How does an antibody grip a surface that offers mostly polar side chains, exposed backbone and a few small hydrophobic footholds? That is the problem posed by this site on a carrier domain-containing protein from Paenibacillus, where a helix runs into a loop bearing two adjacent prolines. Polar groups that give up water need new partners, while the proline rings need something to rest against.

The target sequence: MISIRNQVEQFIYELMDRPPSAALHNRLVDNGFDSIMFIRLMVLIEKKYGIEIQDEFLIMENMSTIDEVVVFIQNYSQ

The starting antibody Fv: VH: QVQLVQSGAEVKKPGASVKVSCKASGYTLTDLAIHWVRQAPGQGLEYMGWIFPSNGKKNYAQKFQGRVTMTRDTSISTVYMEVRRLRSDDTAVYYCATMGGEFNVWGQGTLVTVSS VL: DIVMTQSPSSLSASVGDRVTITCRASQNIDDDLHWYQHEPGKAPKLLIYAADNLAGGVTSRFSGSGSGTDFTLTISTLQPEDFATYYCLQVYSNPPTFGGGTKVDIK

Predicted starting complex, target first:
Amino acid sequence: MISIRNQVEQFIYELMDRPPSAALHNRLVDNGFDSIMFIRLMVLIEKKYGIEIQDEFLIMENMSTIDEVVVFIQNYSQ
Amino acid sequence: QVQLVQSGAEVKKPGASVKVSCKASGYTLTDLAIHWVRQAPGQGLEYMGWIFPSNGKKNYAQKFQGRVTMTRDTSISTVYMEVRRLRSDDTAVYYCATMGGEFNVWGQGTLVTVSS
Amino acid sequence: DIVMTQSPSSLSASVGDRVTITCRASQNIDDDLHWYQHEPGKAPKLLIYAADNLAGGVTSRFSGSGSGTDFTLTISTLQPEDFATYYCLQVYSNPPTFGGGTKVDIK
């Protein structure tokens, strides 16, 4: 089973138009994310983990880094 | 443990095709991109392309456009790489791999020999 | 495609030597460069990712440096198990491309 961080990184690669082994910056905007890509990332997470993310967490300002997304998933799965 | 297990060695004639399988275990195939790399005898590593098994998104290096097809069968946790219209310089060991972040697992390699 | 030029193509060294291998990209690739070790008959092994990050389980004798177009892999104290061929791989843009490799032989 792959780690939550690896899964988030793979979803990010899936949404980007870059090789899926490129270095990722911790801040989502530094990888070229906008709010539309963030919503798509959240949808991929919902599908993978079988969760329903509340609207208040669908704002990139509240989860602006890969670390924050990983922590969010860890806490939500509890 | 995470593993990628490839199909066995093959001997082909010029003009034929080869389809190498790469079976994932220890994780869900759709979670990671699969990369393909080859090495011809006496030569360096050559990147061929990648596939996302989750949605079939893929990219082939220019040299292989039109001759390579990468596919997946998620029901058996397997990706395939097919090279068509084989030439003698396609003789190589072909590897599948995962790459990115902390995750770096390679298949054992598949020797494909193209000879007349 | 981005061309990766590695030098030297081969070198001979003794156990205990400091070994330096370079890789030059034909354009800026930021720090999107990985280093691999490859022994014949085995799969390649990731040593360094993103120019200077040591991969898990890799001895700290290996280090990487550089950004932009010029990159270096260093083996501080060469050991018998380090005799192999080393490759850089750029992952900045599609398609990823390998350098030509550097074979490190025992003197």

Residues are numbered sequentially along each chain, and the antibody's are marked heavy or light. Every structure and binding effect described here is a computed prediction, with no measurement behind it. Each variant is built on the working design, the best so far, and compared with it.

## Heavy Ser54Lys and light Pro96His

Does a variant with heavy Ser54Lys and light Pro96His bind the target more tightly than the starting design? No, predicted binding is far weaker, and both mutations are dropped. Heavy Ser54 in CDR-H2 hydrogen-bonds to target Glu14, while light Pro96 in CDR-L3 rests against target Pro19. The variant cannot be placed reliably, so its contacts are unknown, and neither mutation can be blamed alone.

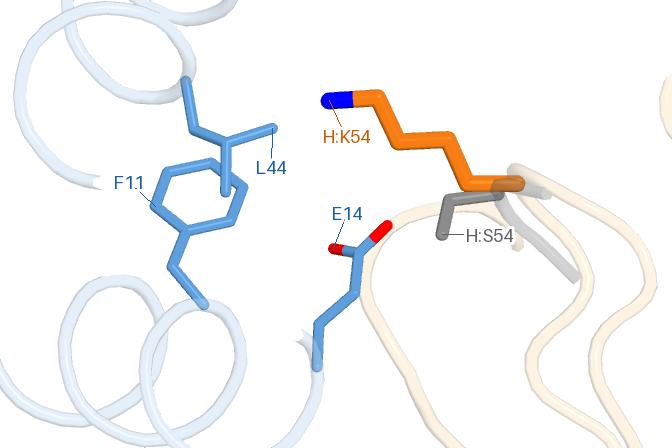
Heavy Ser54Lys overlaid on the earlier design's pose, with the old side chain gray, the new one orange and target Phe11, Glu14 and Leu44 blue. Here and below, any dashes link polar atoms that lie close in one sampled model; a bond that most other predictions lack is treated as absent in the text.

## Light Val91Tyr

Does light Val91Tyr gain or lose affinity? It loses predicted affinity, so valine stays. This CDR-L3 valine fits against target Ser21 and Ala22, whereas tyrosine keeps only Ser21. Light His34 also loses its hydrogen bond to that serine's backbone, and heavy Met99 trades packing against the serine for a backbone hydrogen bond. The ring is probably too bulky here.

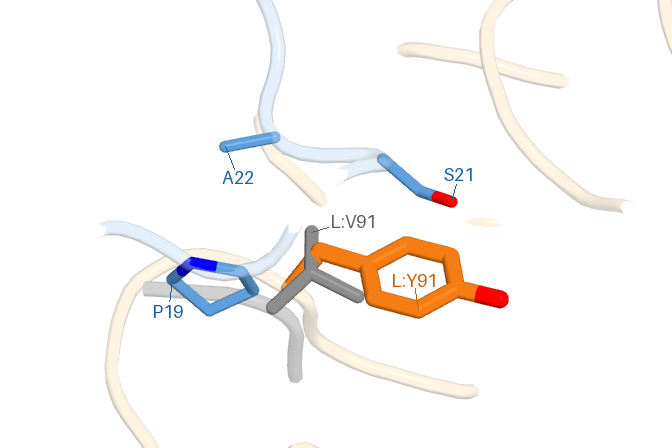
Light Val91Tyr beside target Pro19, Ser21 and Ala22.

## Heavy Lys57His and light Val91His

How does heavy Lys57His with light Val91His stack up against the working design? It falls behind in computed binding and is set aside. Heavy Lys57 in CDR-H2 hydrogen-bonds to the backbone of target Glu14 and Met16. Histidine may be too short for that job and too large to replace light Val91, but the modelled pose is too uncertain to tell.

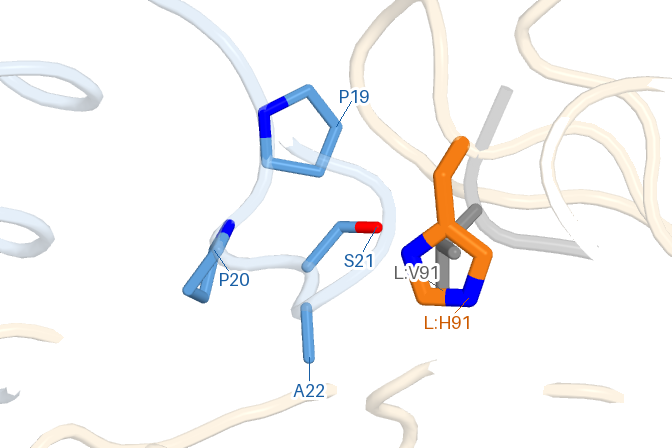
Light Val91His near target Pro19, Pro20, Ser21 and Ala22.

## Heavy Phe52Gln

If the antibody carried heavy Phe52Gln, would its binding get stronger? No, it is expected to stay about the same, and phenylalanine remains. The CDR-H2 ring lies against target Tyr13, Glu14 and Pro20, while glutamine only grazes target Gln10 and Pro20. Heavy Asp31 also loses its packing against target Gln7. The contacts do not explain why this costs so little.

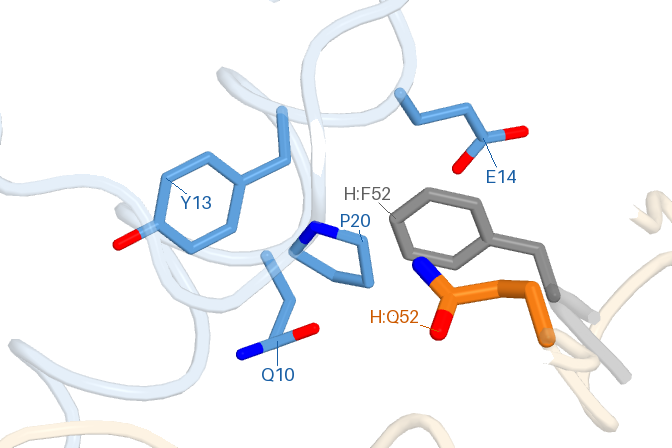
Heavy Phe52Gln with target Gln10, Tyr13, Glu14 and Pro20.

## Heavy Thr28Ile and light Asn94Gln

Do heavy Thr28Ile and light Asn94Gln together tighten binding? No, modelled binding is weaker, and neither is kept. Heavy Thr28 in CDR-H1 hardly reaches target Lys48, whereas light Asn94 in CDR-L3 sits against target Pro19. A longer amide might disturb that fit, but with two mutations and no dependable pose, the cause stays open.

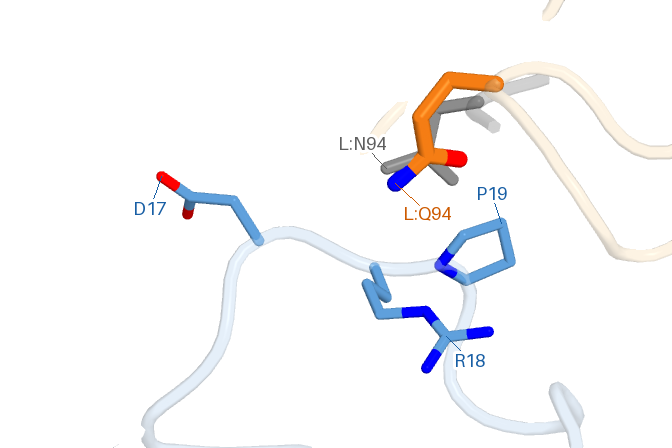
Light Asn94Gln alongside target Asp17, Arg18 and Pro19.

## Heavy Asp31Asn and light Asn94Asp

Is affinity gained or lost with heavy Asp31Asn and light Asn94Asp? The prediction is a loss, so the pair is discarded. Heavy Asp31 in CDR-H1 forms a salt bridge with target Lys48 and packs against target Ile2 and Gln7. Neutral asparagine gives up the bridge and merely brushes target Gln7, Gln10 and Phe11. Light Asp94 still meets target Pro19.

Elsewhere, heavy Leu32 comes away from target Gln10, and hydrogen bonds vanish from heavy Asn55 to target Glu14 and from light Asp32 to target Ala23. The missing charge pair is a plausible cause, though it is not tested alone.

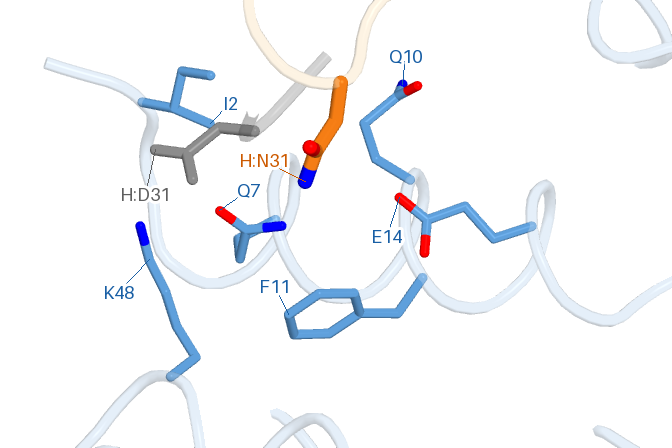
Heavy Asp31Asn among target Ile2, Gln7, Gln10, Phe11, Glu14 and Lys48.

## Heavy Gly101Ile and light Asp30Glu

Where does a variant with heavy Gly101Ile and light Asp30Glu stand? It comes out ahead in predicted binding and becomes the working design. Heavy Gly101 in CDR-H3 only skims target Asn6, Glu9 and Tyr13, but isoleucine supplies a hydrophobic side chain that reaches target Ala23. Light position 30 in CDR-L1 makes no lasting contact with either side chain.

The new packing may explain the gain, although the mutations are not separated. The gain comes despite lost contacts between heavy Asp31 and target Gln7, heavy Asn55 and target Glu14, and heavy Met99 and target Ser21.

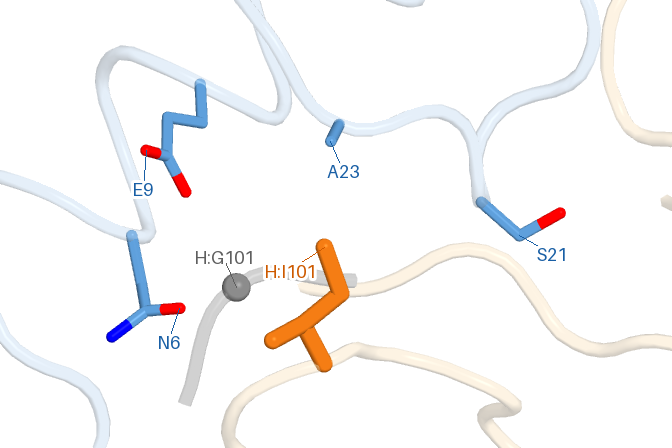
Heavy Gly101Ile with target Asn6, Glu9, Ser21 and Ala23.

## Heavy Phe52Val

Would heavy Phe52Val strengthen binding? No, it is predicted to weaken it, and phenylalanine stays. Valine forfeits the ring's packing against target Tyr13, Glu14 and Pro20 and scarcely reaches target Gln10. Heavy Ser54 and Lys57 also lose their hydrogen bonds to the target. Those bonds survive with glutamine at position 52, so disruption of the neighbouring CDR-H2 contacts may matter more than loss of the ring.

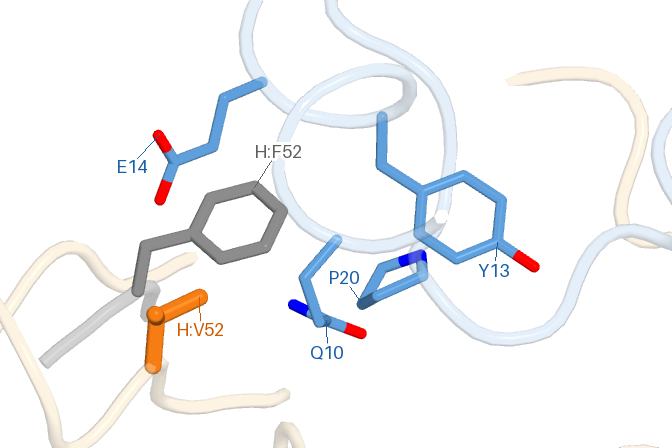
Heavy Phe52Val near target Gln10, Tyr13, Glu14 and Pro20.

## Heavy Asn55Arg

Does the heavy Asn55Arg variant bind more tightly? No, computed binding is essentially unchanged, and the mutation is not adopted. This CDR-H2 asparagine now has only a glancing contact with target Glu14. Arginine forms a salt bridge to that glutamate and packs against both it and target Phe11. Perhaps the cost of desolvating and ordering a long, charged side chain cancels the benefit.

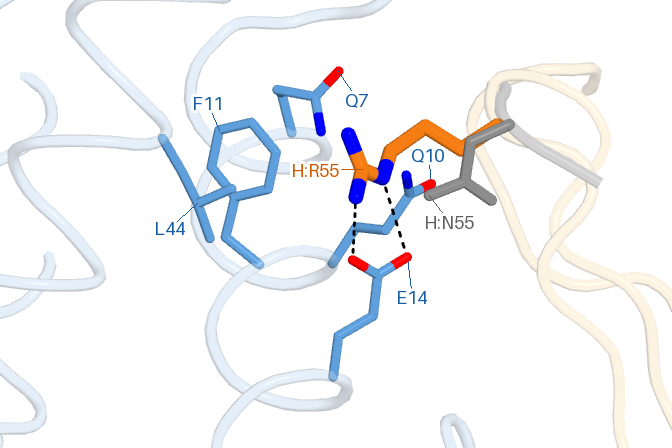
Heavy Asn55Arg, with the old binder laid onto the new pose, near target Gln7, Gln10, Phe11, Glu14 and Leu44.

## Heavy Asp31Glu and light Val91Gly

Does pairing heavy Asp31Glu with light Val91Gly raise or lower affinity? It lowers predicted affinity, and both are left behind. Heavy Glu31 preserves the packing against target Ile2 and the salt bridge to target Lys48. Light Gly91, lacking valine's branches, has only faint contact with target Pro19, Ser21 and Ala22. Light Asp32 picks up contacts with target Ala22 and Ala23, while heavy Ile101 loses Ala23. Removing valine looks the likelier cause, though that is an inference.

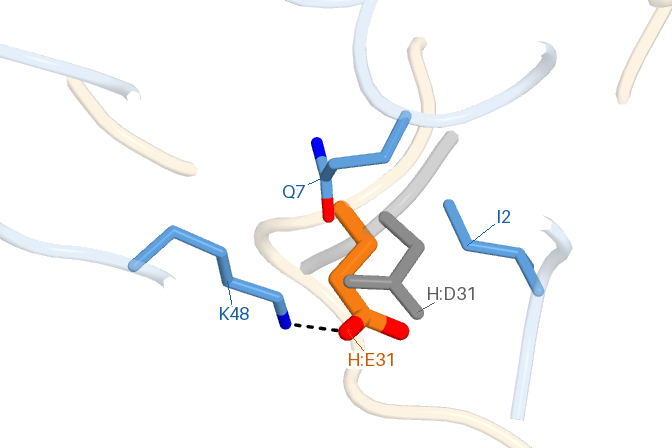
Heavy Asp31Glu beside target Ile2, Gln7 and Lys48.

## Heavy Ala33His

How does heavy Ala33His compare with the working design? The two are roughly level in modelled binding, so alanine remains. This CDR-H1 alanine touches target Pro20 and hydrogen-bonds through its backbone to target Gln10. Histidine keeps both contacts, bonds to Gln10 with its side chain and packs against target Gln10 and Tyr13.

Heavy Asn55 and light Asn94 gain hydrogen bonds too, but heavy Ser54 loses its own, and heavy Phe52 parts from target Tyr13 and Pro20. The gains and losses appear to offset each other.

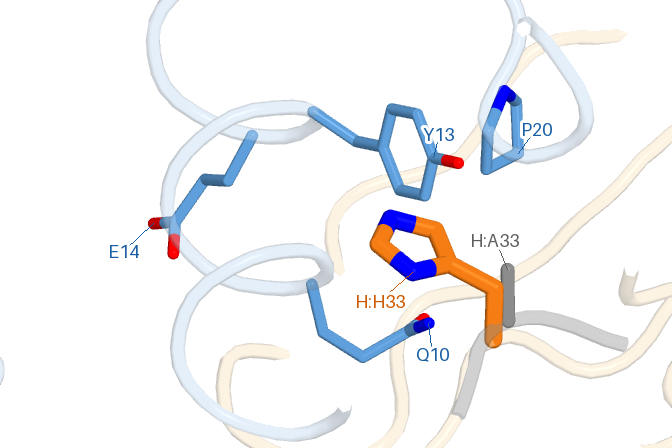
Heavy Ala33His with target Gln10, Tyr13, Glu14 and Pro20.

## Heavy Leu32Tyr

If the antibody carried heavy Leu32Tyr, would it bind more strongly? Yes, binding is predicted to strengthen, and the mutation joins the working design. Like leucine, this CDR-H1 tyrosine lies against target Ile2 and Gln10, but it also hydrogen-bonds to target Asn6. A ring tipped with a hydroxyl seems to suit this partly greasy, partly polar patch. That apparently outweighs the loss of heavy Ala33's backbone bond to target Gln10 and of heavy Phe103's packing against target Ile2 and Asn6.

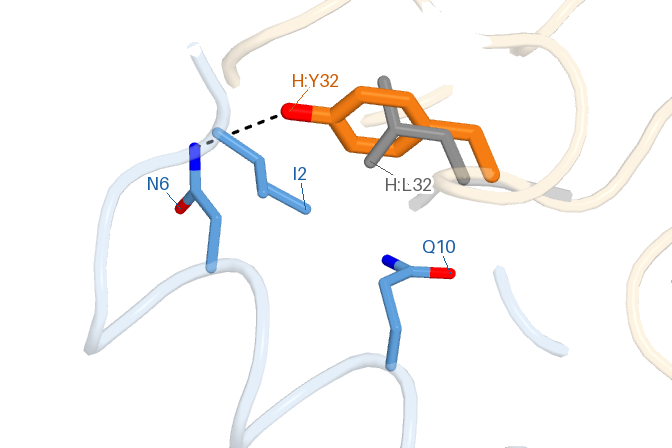
Heavy Leu32Tyr alongside target Ile2, Asn6 and Gln10.

## Heavy Asn55Ala

Is binding tighter with heavy Asn55Ala? No, it is computed to be weaker, and asparagine is retained. Both side chains make only marginal contact with target Glu14, so the contacts offer no explanation. Since arginine is tolerated here, the position may prefer a polar group near the glutamate.

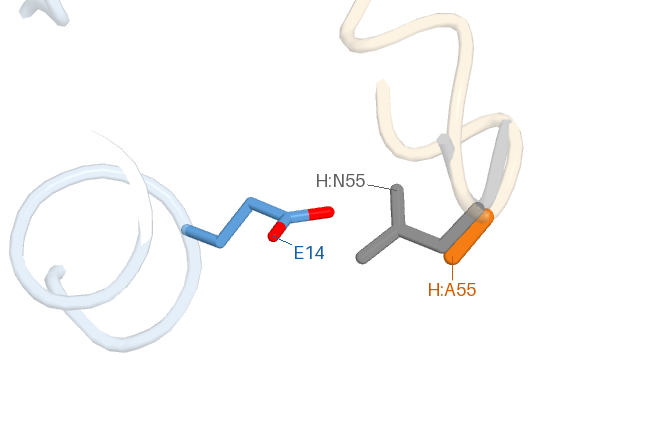
Heavy Asn55Ala near target Glu14.

## Light His34Arg

Does light His34Arg gain or lose affinity? It suffers a large predicted loss and is rejected. This CDR-L1 histidine hydrogen-bonds to the backbone of target Ser21, which arginine only grazes. Heavy Tyr32 also loses its bond to target Asn6 and heavy Ile101 its packing against target Ala23, though light Asp32 gains a bond to that alanine's backbone. Effects on both chains suggest that accommodating arginine shifts how the target sits.

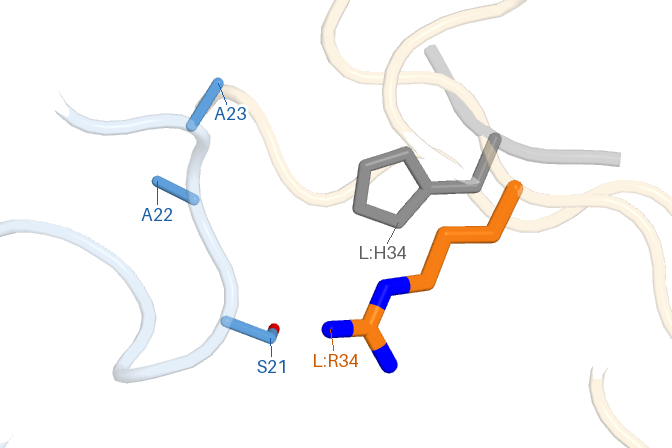
Light His34Arg beside target Ser21, Ala22 and Ala23.

## Light Ser93Thr

How does light Ser93Thr fare against the working design? It is about even in predicted binding, and serine stays. Either side chain sits at the fringe of the interface in CDR-L3, just brushing target Pro19, so the extra methyl group seems to find little to do.

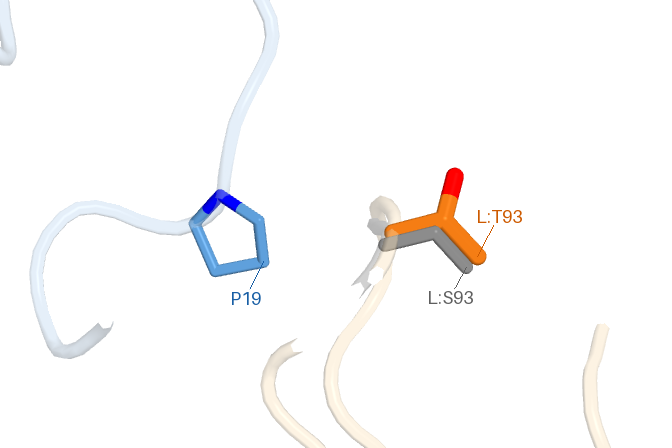
Light Ser93Thr near target Pro19.

## Light Asp32Asn

Would light Asp32Asn make binding stronger? Yes, that is the prediction, and the mutation is kept. In CDR-L1, aspartate's salt bridge to target Arg18 gives way to hydrogen bonds from asparagine to that arginine and to the backbone of target Ala23. The backbone of light Tyr92 also bonds to target Arg18, while heavy Ile101 loses its packing against target Ala23. An amide both donates and accepts hydrogen bonds and is easier to desolvate than a carboxylate, which may suit this loop.

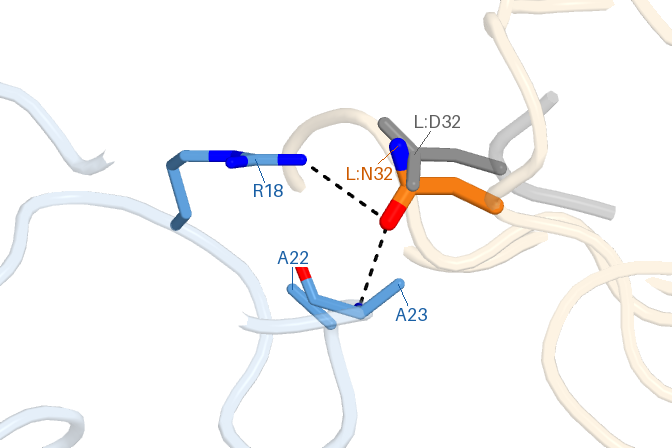
Light Asp32Asn with target Arg18, Ala22 and Ala23.

## What the target asks of a binder

The best design overall carries heavy Leu32Tyr and Gly101Ile with light Asp30Glu and Asp32Asn. It is predicted to bind far better than the starting antibody, and its interface is modelled with confidence.

Its sequence: VH: QVQLVQSGAEVKKPGASVKVSCKASGYTLTDYAIHWVRQAPGQGLEYMGWIFPSNGKKNYAQKFQGRVTMTRDTSISTVYMEVRRLRSDDTAVYYCATMGIEFNVWGQGTLVTVSS VL: DIVMTQSPSSLSASVGDRVTITCRASQNIEDNLHWYQHEPGKAPKLLIYAADNLAGGVTSRFSGSGSGTDFTLTISTLQPEDFATYYCLQVYSNPPTFGGGTKVDIK

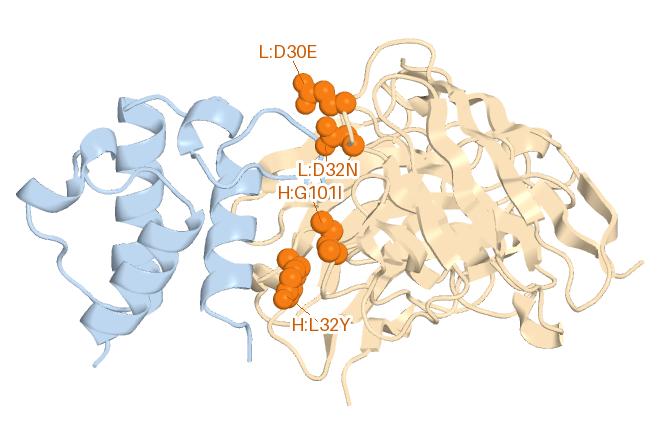
The whole final complex, with the target pale blue, the antibody pale orange and the side chains that differ from the start as orange spheres.

Along the target's helical face, the predictions favor an acid at heavy 31 for target Lys48, and a tyrosine at heavy 32 that covers target Ile2 and Gln10 while bonding to Asn6. Heavy Ser54 and Lys57 provide hydrogen bonds around target Glu14. Nearby, phenylalanine or glutamine serves at heavy 52, and asparagine or arginine at heavy 55.

Along the target's loop, they favor a close fit and neutral hydrogen-bonding groups. Heavy Ala33, His35, Trp50 and Phe52 surround target Pro20, while light Asn94 and Pro96 meet target Pro19. Light 91 is best served by compact valine, light 34 by histidine and light 32 by an amide. Heavy Ile101 and light Glu30 are supported only as a pair, and neither holds a steady contact in the final complex.

The predictions argue against arginine at light 34, tyrosine at light 91, valine at heavy 52, alanine at heavy 55, and the combination of heavy Lys54 with light His96. They also favor judging each mutation by the whole interface, since a new contact may bring nothing when neighbouring ones are lost.